# Side-chain substitutions in a nanobody modelled against FliS

The target was the flagellar secretion chaperone FliS from Paenibacillus, with the sequence: MEQRAQNHYMTTQVQTASPGELTLMLYNGCIKFVKLAKSSIEQAKPDDKHQHIVRAQNIIEELQVTLNMEYDISKNLFSLYDYMLHLLNQSDMRKDVEPLIECLGLLTGLRDTWGEAVKEVKLNNKVSI

The starting binder was a nanobody (VHH): QVQLVESGGGSVQAGGSLRLSCAASGSISSFNRMGWYRQAPGKQRELVAAIKNDGKTGYADFVKGRFTISRDNAKNTVYLQMNSLKPEDTAVYYCKAVTSFTADDIYLDSYWGQGTQVTVSS

Backbone model:
């Protein structure tokens, strides 16, 4: 079966991604798990819901740990990530989709902003000689 | 599966020092990162410090300059050196290990230790 090839491919993508590309991959992964958590609540599957929330939280913590805290924007992002972790905890404890909807909005905005930034860097690098 | 055992907690007076240890039952070099979190009564658990497999460290803003995270891969142990302790540092401190990315998607699984109490009296 293709699972070992898929495992190798994903591991390679992560190992070769630029820091901006890895951040985008992390946002997309987090969005996926928050959506899965929402679906799990709607289907009354609490064990699946908890697993998806933990995976989303682990991704947000990865983003948090990589911040360079010497910049004021990083302090603001750190606090925003703390708020998102709080939303995920509330959803997990209460089996409530409303905190997930708010978290998705924040994640989507961050993902779109980073996606544009990564695209601009790549265009500038290709133009440089 | 992976077991994490914290030690080194205890009671100290303000200004004192403690060194926390987190011993893992398996190789810590295979984890994407390890870290220390704390939870005071009535508060949410919060990041204190983390160290990635490439050696990069991250600290919560409230701990910068007072705490140092380090690791010893040969002993499969992560340390948190805590200096200049304040009463607001009183909490249960948890070790966390976060796995490498899995084959299916970008996601990270995690393991937690049982926690060790740190109490700082004024």
């Amino acid at each position: 079966m293709e699972q070992r090839a898929q495992n190798h491919y994903m591991t390679t993508q992560v190992q070769t991604a630029s820091p901006g590309e890895l951040t985008l991959m992390l946002y997309n992964g987090c969005i996926k798990f928050v959506k899965l958590a929402k679906s799990s609540i709607e289907q009354a599957k609490p064990d699946d819901k908890h697993q998806h929330i933990v995976r989303a939280q682990n991704i947000i913590e990865e983003l948090q740990v990589t911040l360079n805290m010497e910049y004021d924007i990083s302090k603001n992002l750190f606090s925003l990530y703390d708020y998102m972790l709080h939303l995920l905890n509330q959803s997990d404890m209460r089996k409530d989709v409303e905190p997930l909807i708010e978290c998705l909005g924040l994640l989507t905005g961050l993902r779109d902003t980073w996606g544009e930034a990564v695209k601009e860097v790549k265009l500038n690098n290709k133009v440089s000689i | 599966q992976v077991q994490l055992v914290e030690s080194g907690g205890g009671s100290v007076q303000a200004g004192g020092s403690l060194r926390l240890s987190c011993a893992a039952s398996g190789s810590i070099s295979s984890f994407n990162r390890m870290g220390w979190y704390r939870q005071a009564p009535g508060k949410q658990r919060e990041l204190v410090a983390a160290i990635k497999n490439d050696g990069k460290t991250g600290y919560a803003d409230f701990v910068k300059g007072r705490f140092t995270i380090s690791r010893d891969n040969a002993k499969n142990t992560v340390y948190l050196q805590m200096n200049s302790l304040k009463p607001e540092d009183t909490a249960v401190y948890y070790c966390k290990a976060v796995t490498s990315f899995t084959a299916d998607d970008i996601y990270l699984d995690s393991y937690w230790g049982q926690g060790t109490q740190v109490t700082v009296s004024s």

The site was mostly helical. On the target, N58 and the acidic E61 and E62 lay between the basic R55 and the nonpolar V65, while L22, M25, L26 and F33 offered further hydrophobic surface. Numbering is sequential along each chain and follows no antibody scheme.

All complexes were modelled, and all binding outcomes were predicted from them rather than measured. Each variant was made by substitution in the current lead, the best nanobody so far, and compared with it.

## 1. L108M

In the binder's CDR3, L108 lay against target N58 and E62, and its backbone hydrogen-bonded to N58. With methionine, computed binding went up, and the variant became the current lead. M108 made the same contacts, which left the gain unexplained.

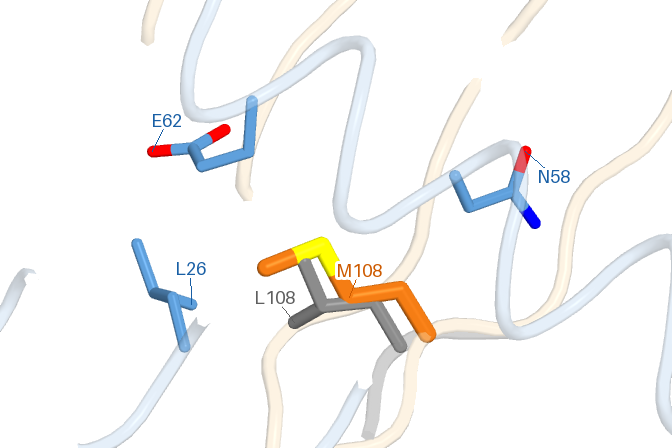
L108M beside target L26, N58 and E62, with the old side chain in gray, the new one in orange and target residues in blue. In every panel, a dashed line is a polar contact in that particular model; the description keeps to bonds found in a majority of the models.

## 2. R33Q

R33 in CDR1 rested against target E61 and E62, formed salt bridges with them and hydrogen-bonded to the N58 backbone. Computed binding went down sharply with glutamine, and the lead was retained. Q33 touched only target V65, and binder F101 gained contact with target V14. The shorter, neutral side chain probably left the glutamates poorly compensated.

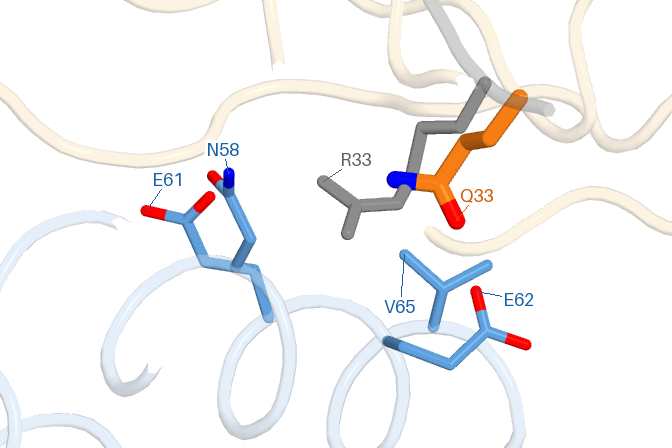
R33Q with target N58, E61, E62 and V65.

## 3. N32E

The neighbouring CDR1 residue, N32, hydrogen-bonded to target E62. Glutamate left computed binding about the same and was not adopted. E32 placed a negative charge near target E62, while binder M108 gained contact with target I59. Any repulsion was apparently small or offset.

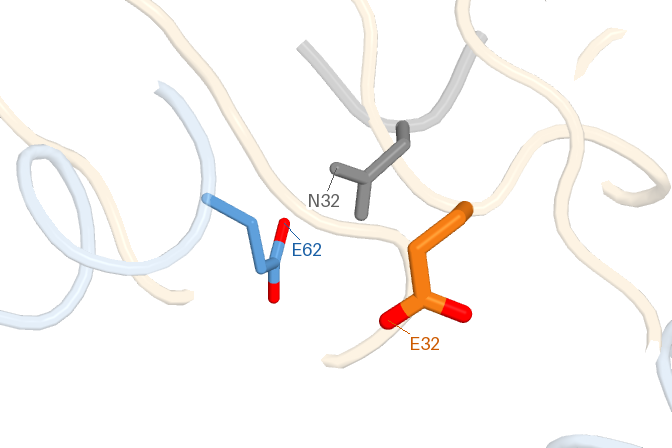
N32E beside target E62.

## 4. A103G

A103 in CDR3 had no persistent contact with the target in the current lead. Removing its methyl group made no appreciable difference to computed binding, and alanine stayed. Glycine also found no lasting partner, suggesting that the methyl contributed little.

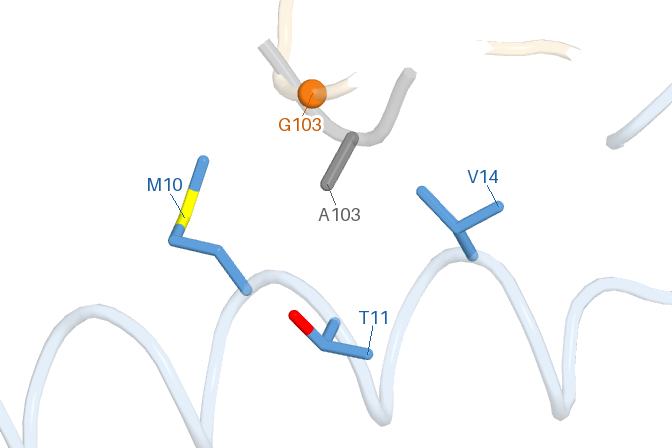
A103G with target M10, T11 and V14.

## 5. R33Y, K56G and A103G

Before these substitutions, binder R33 engaged target N58, E61 and E62, K56 in CDR2 hydrogen-bonded to the backbone of target T66, and A103 had no stable partner. Computed binding fell steeply, and the set was discarded.

Y33 hydrogen-bonded to target E61 and the N58 backbone and touched E62, but formed no salt bridge. Neither glycine held a contact, and gains by binder K52, F101 and D105 did not compensate. Since A103G alone had been neutral, the cost probably came from R33Y, K56G or both.

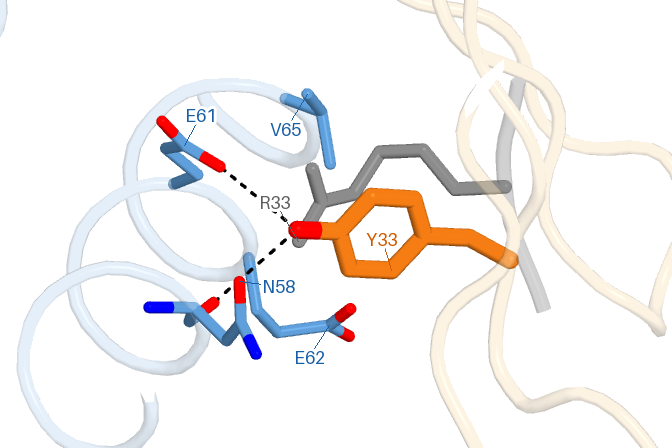
R33Y with target N58, E61, E62 and V65.

## 6. R33N

Asparagine replaced the CDR1 arginine that bridged target E61 and E62. The result was a large drop in computed binding, so R33 remained. N33 made only a hydrogen bond to target E62. As with glutamine, a neutral amide seemed unable to replace arginine's reach and charge.

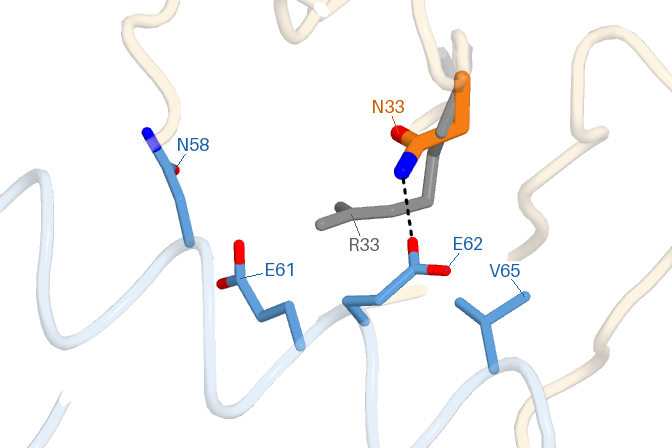
R33N with target N58, E61, E62 and V65.

## 7. R33M

Binder R33, paired with the target glutamates, was exchanged for methionine. Computed binding went down, and the lead was unchanged. M33 lay against target E62 and V65 without polar bonds. Its long, flexible chain may have replaced some of arginine's packing, consistent with a smaller loss than the amides caused.

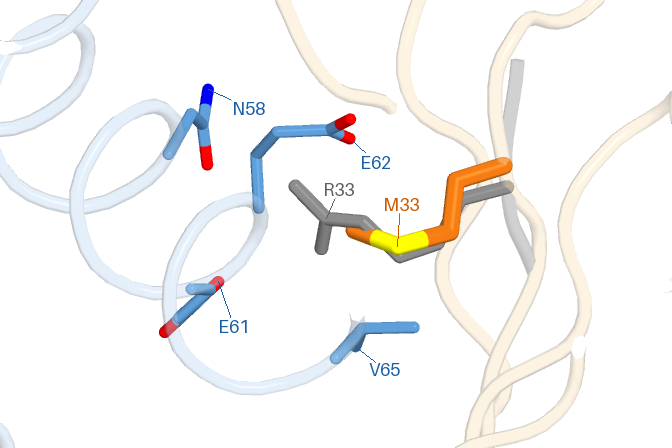
R33M with target N58, E61, E62 and V65.

## 8. K52R, G58A and Y107V

In CDR2, K52 formed a salt bridge with target E62 and touched V65, which binder G58 only grazed. Y107 in CDR3 rested on target F33 and R55. Together the substitutions raised computed binding, and all were carried into the new lead.

R52 kept the lysine's contacts and also reached target T66, A58 settled against target V65, and V107 retained the tyrosine's partners. Binder M108 gained target I59, while framework L47 lost target F78. Closer packing around V65 and T66 was a plausible cause, but no substitution was tested alone.

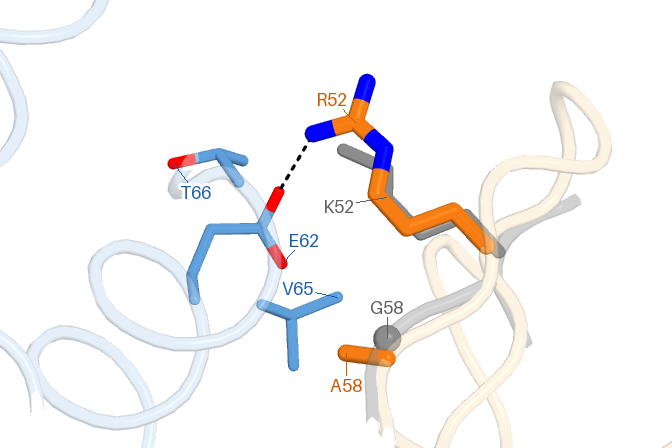
K52R and G58A with target E62, V65 and T66.

## 9. N32Y

Tyrosine replaced binder N32, which still hydrogen-bonded to target E62. Computed binding held roughly level, and asparagine was kept. Y32 preserved the bond and added packing against E62. Given the similar result with glutamate, this position appeared tolerant.

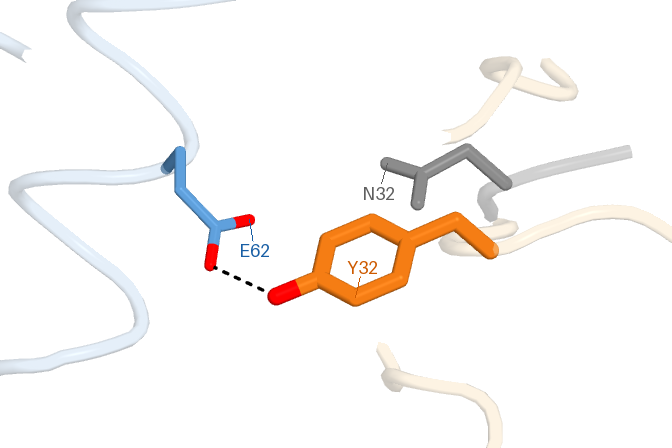
N32Y beside target E62.

## 10. R33Y, D109N and S110D

In the lead, R33 bridged the target glutamates, while in CDR3 D109 formed a salt bridge with target R55 and S110 hydrogen-bonded to target N58. Computed binding went far down, and none of the substitutions was kept.

Y33 touched only target V65, N109 had no lasting partner, and D110 merely brushed target N58. Packing also shifted elsewhere, with gains at target F78 and losses at N58, V65 and T66. The combined loss of polar bonds probably mattered, although individual costs could not be separated.

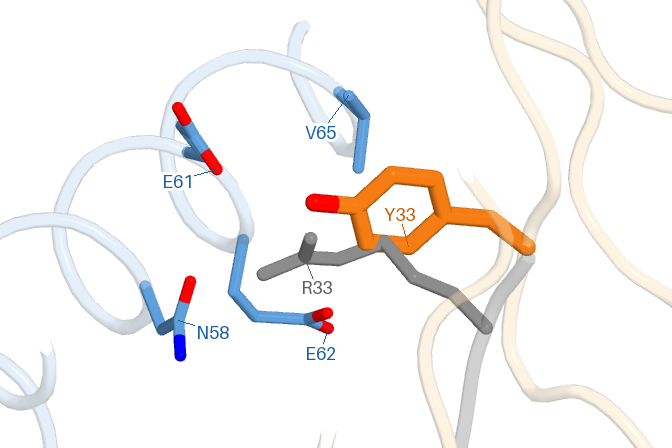
R33Y with target N58, E61, E62 and V65.

## 11. F101R, A103R and S110V

Within CDR3, F101 lay against target L22 and L26, A103 grazed target M25, and S110 hydrogen-bonded to target N58. This combination lowered computed binding greatly and was set aside.

R101 left the leucines for a salt bridge with target E62, R103 touched target M25, and V110 met target N58 without a hydrogen bond. Despite new framework contacts, binder N32 and R33 lost their hydrogen bonds to the target. Lost hydrophobic packing and a disturbed polar network could both have contributed.

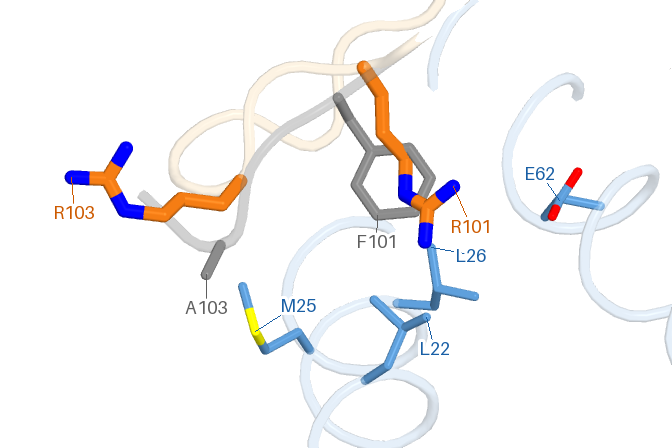
F101R and A103R with target L22, M25, L26 and E62.

## 12. R33Y

Here tyrosine was the sole substitution, replacing the binder arginine that engaged target N58, E61 and E62. Computed binding declined, and the lead stood. Y33 hydrogen-bonded to target E61 and the N58 backbone and lay against both glutamates, while binder K56 lost its packing with target T66. Because so much else survived, the missing salt bridges were the likeliest cause.

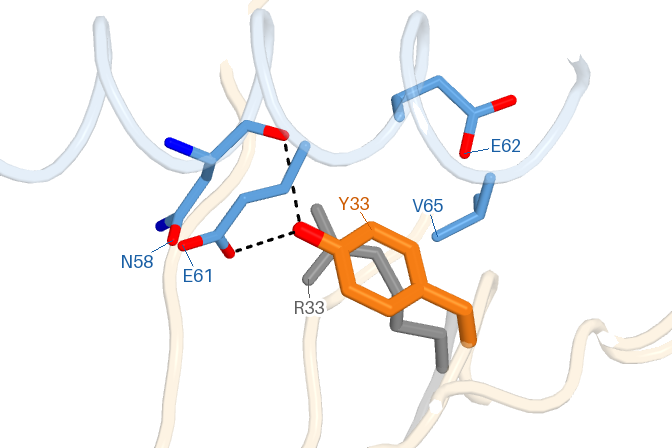
R33Y with target N58, E61, E62 and V65.

## 13. M108L

Binder M108, which touched target N58, I59 and E62 and bonded to N58 through its backbone, reverted to leucine. Computed binding was essentially unchanged, and methionine remained in the lead. L108 kept those contacts, although binder R52 lost its salt bridge to target E62, and CDR2 lost some packing at target V65 and T66. Methionine's earlier advantage may therefore have depended on the surrounding sequence.

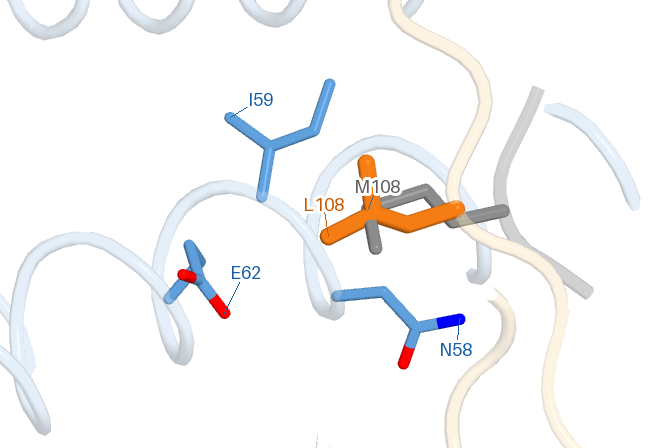
M108L with target N58, I59 and E62.

## 14. F101L, D109N and S110I

These CDR3 substitutions replaced F101 at target L22 and L26, D109 at target R55, and S110 at target N58. Computed binding dropped far below that of the lead, which was retained. The binder could not be placed reliably, so no new contacts could be assigned. Removing the aspartate's charge and the serine's hydroxyl was one possible explanation.

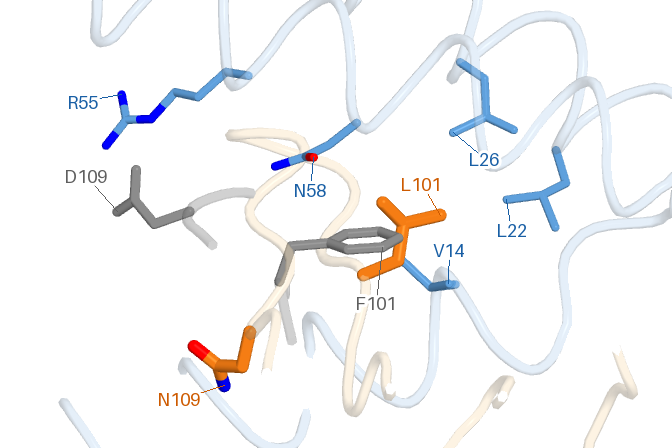
F101L and D109N with target V14, L22, L26, R55 and N58.

## 15. K96R

At the base of CDR3, K96 hydrogen-bonded to target N58 and formed a salt bridge with E61. Arginine sent computed binding steeply down, so lysine stayed. R96 kept both interactions, but binder S110 lost its hydrogen bond to target N58. The bulkier guanidinium group may have crowded this region, though the contacts hardly explained so large a loss.

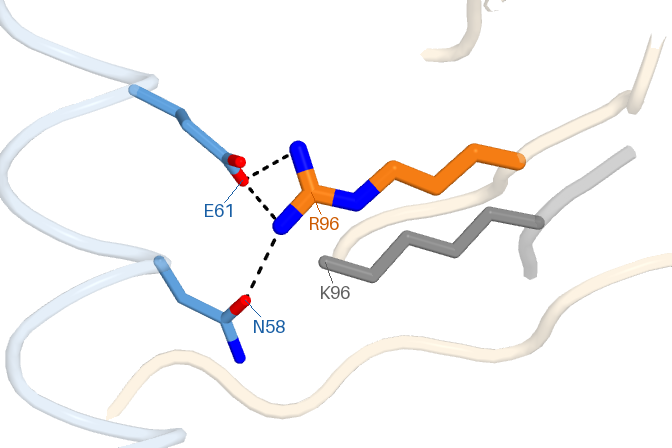
K96R with target N58 and E61.

## 16. S100M

S100 in CDR3 made no sustained contact with the target. Computed binding went up with methionine, and this variant became the lead. M100 only brushed target V14, while binder D105 gained packing against target K32 and binder F101 lost target L26. A small loop adjustment was possible, but the contacts offered no clear explanation.

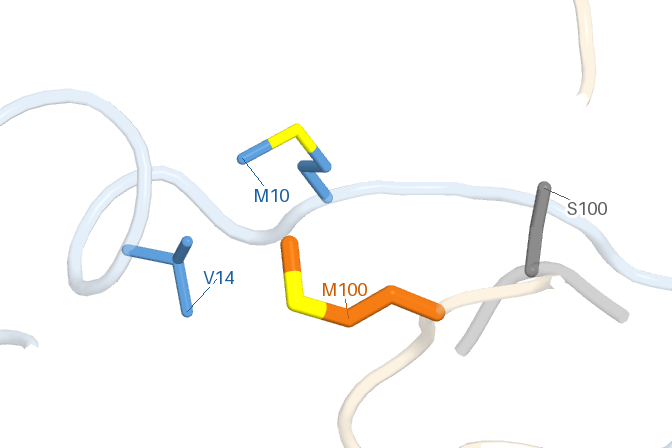
S100M with target M10 and V14.

## The resulting design and what the site favored

The best design carried K52R, G58A, S100M, Y107V and L108M. Its interface was modelled with confidence, and its computed binding was far above that of the start.

Its sequence was: QVQLVESGGGSVQAGGSLRLSCAASGSISSFNRMGWYRQAPGKQRELVAAIRNDGKTAYADFVKGRFTISRDNAKNTVYLQMNSLKPEDTAVYYCKAVTMFTADDIVMDSYWGQGTQVTVSS

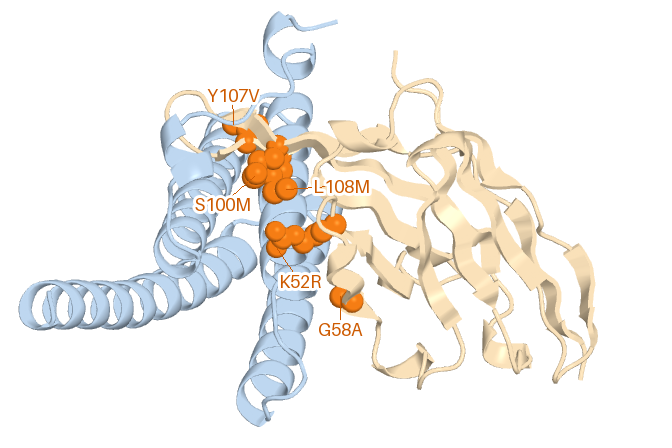
The final complex, with the target in pale blue, the binder in pale orange and side chains that differ from the start as orange spheres.

The predictions chiefly favored well-fitted positive charges facing target N58, E61 and E62. At binder position 33, arginine outperformed glutamine, asparagine, methionine and tyrosine. At position 96, lysine far outperformed arginine, so charge alone was insufficient. Binder D109 and S110 extended this polar network at target R55 and N58 and appeared worth preserving, although they were changed only in combinations.

Around this centre, the favored binder placed R52 and A58 against target V65, and nonpolar I106, V107 and M108 against target M25 and L26, F33 and I59, respectively. Methionine was preferred to serine at binder position 100, leucine served about as well at 108 in a later lead, and position 32 tolerated very different side chains. The predictions argued against neutral residues at binder position 33, arginine at 96, and combined substitutions that removed the S110 hydroxyl together with the F101 ring or the D109 charge.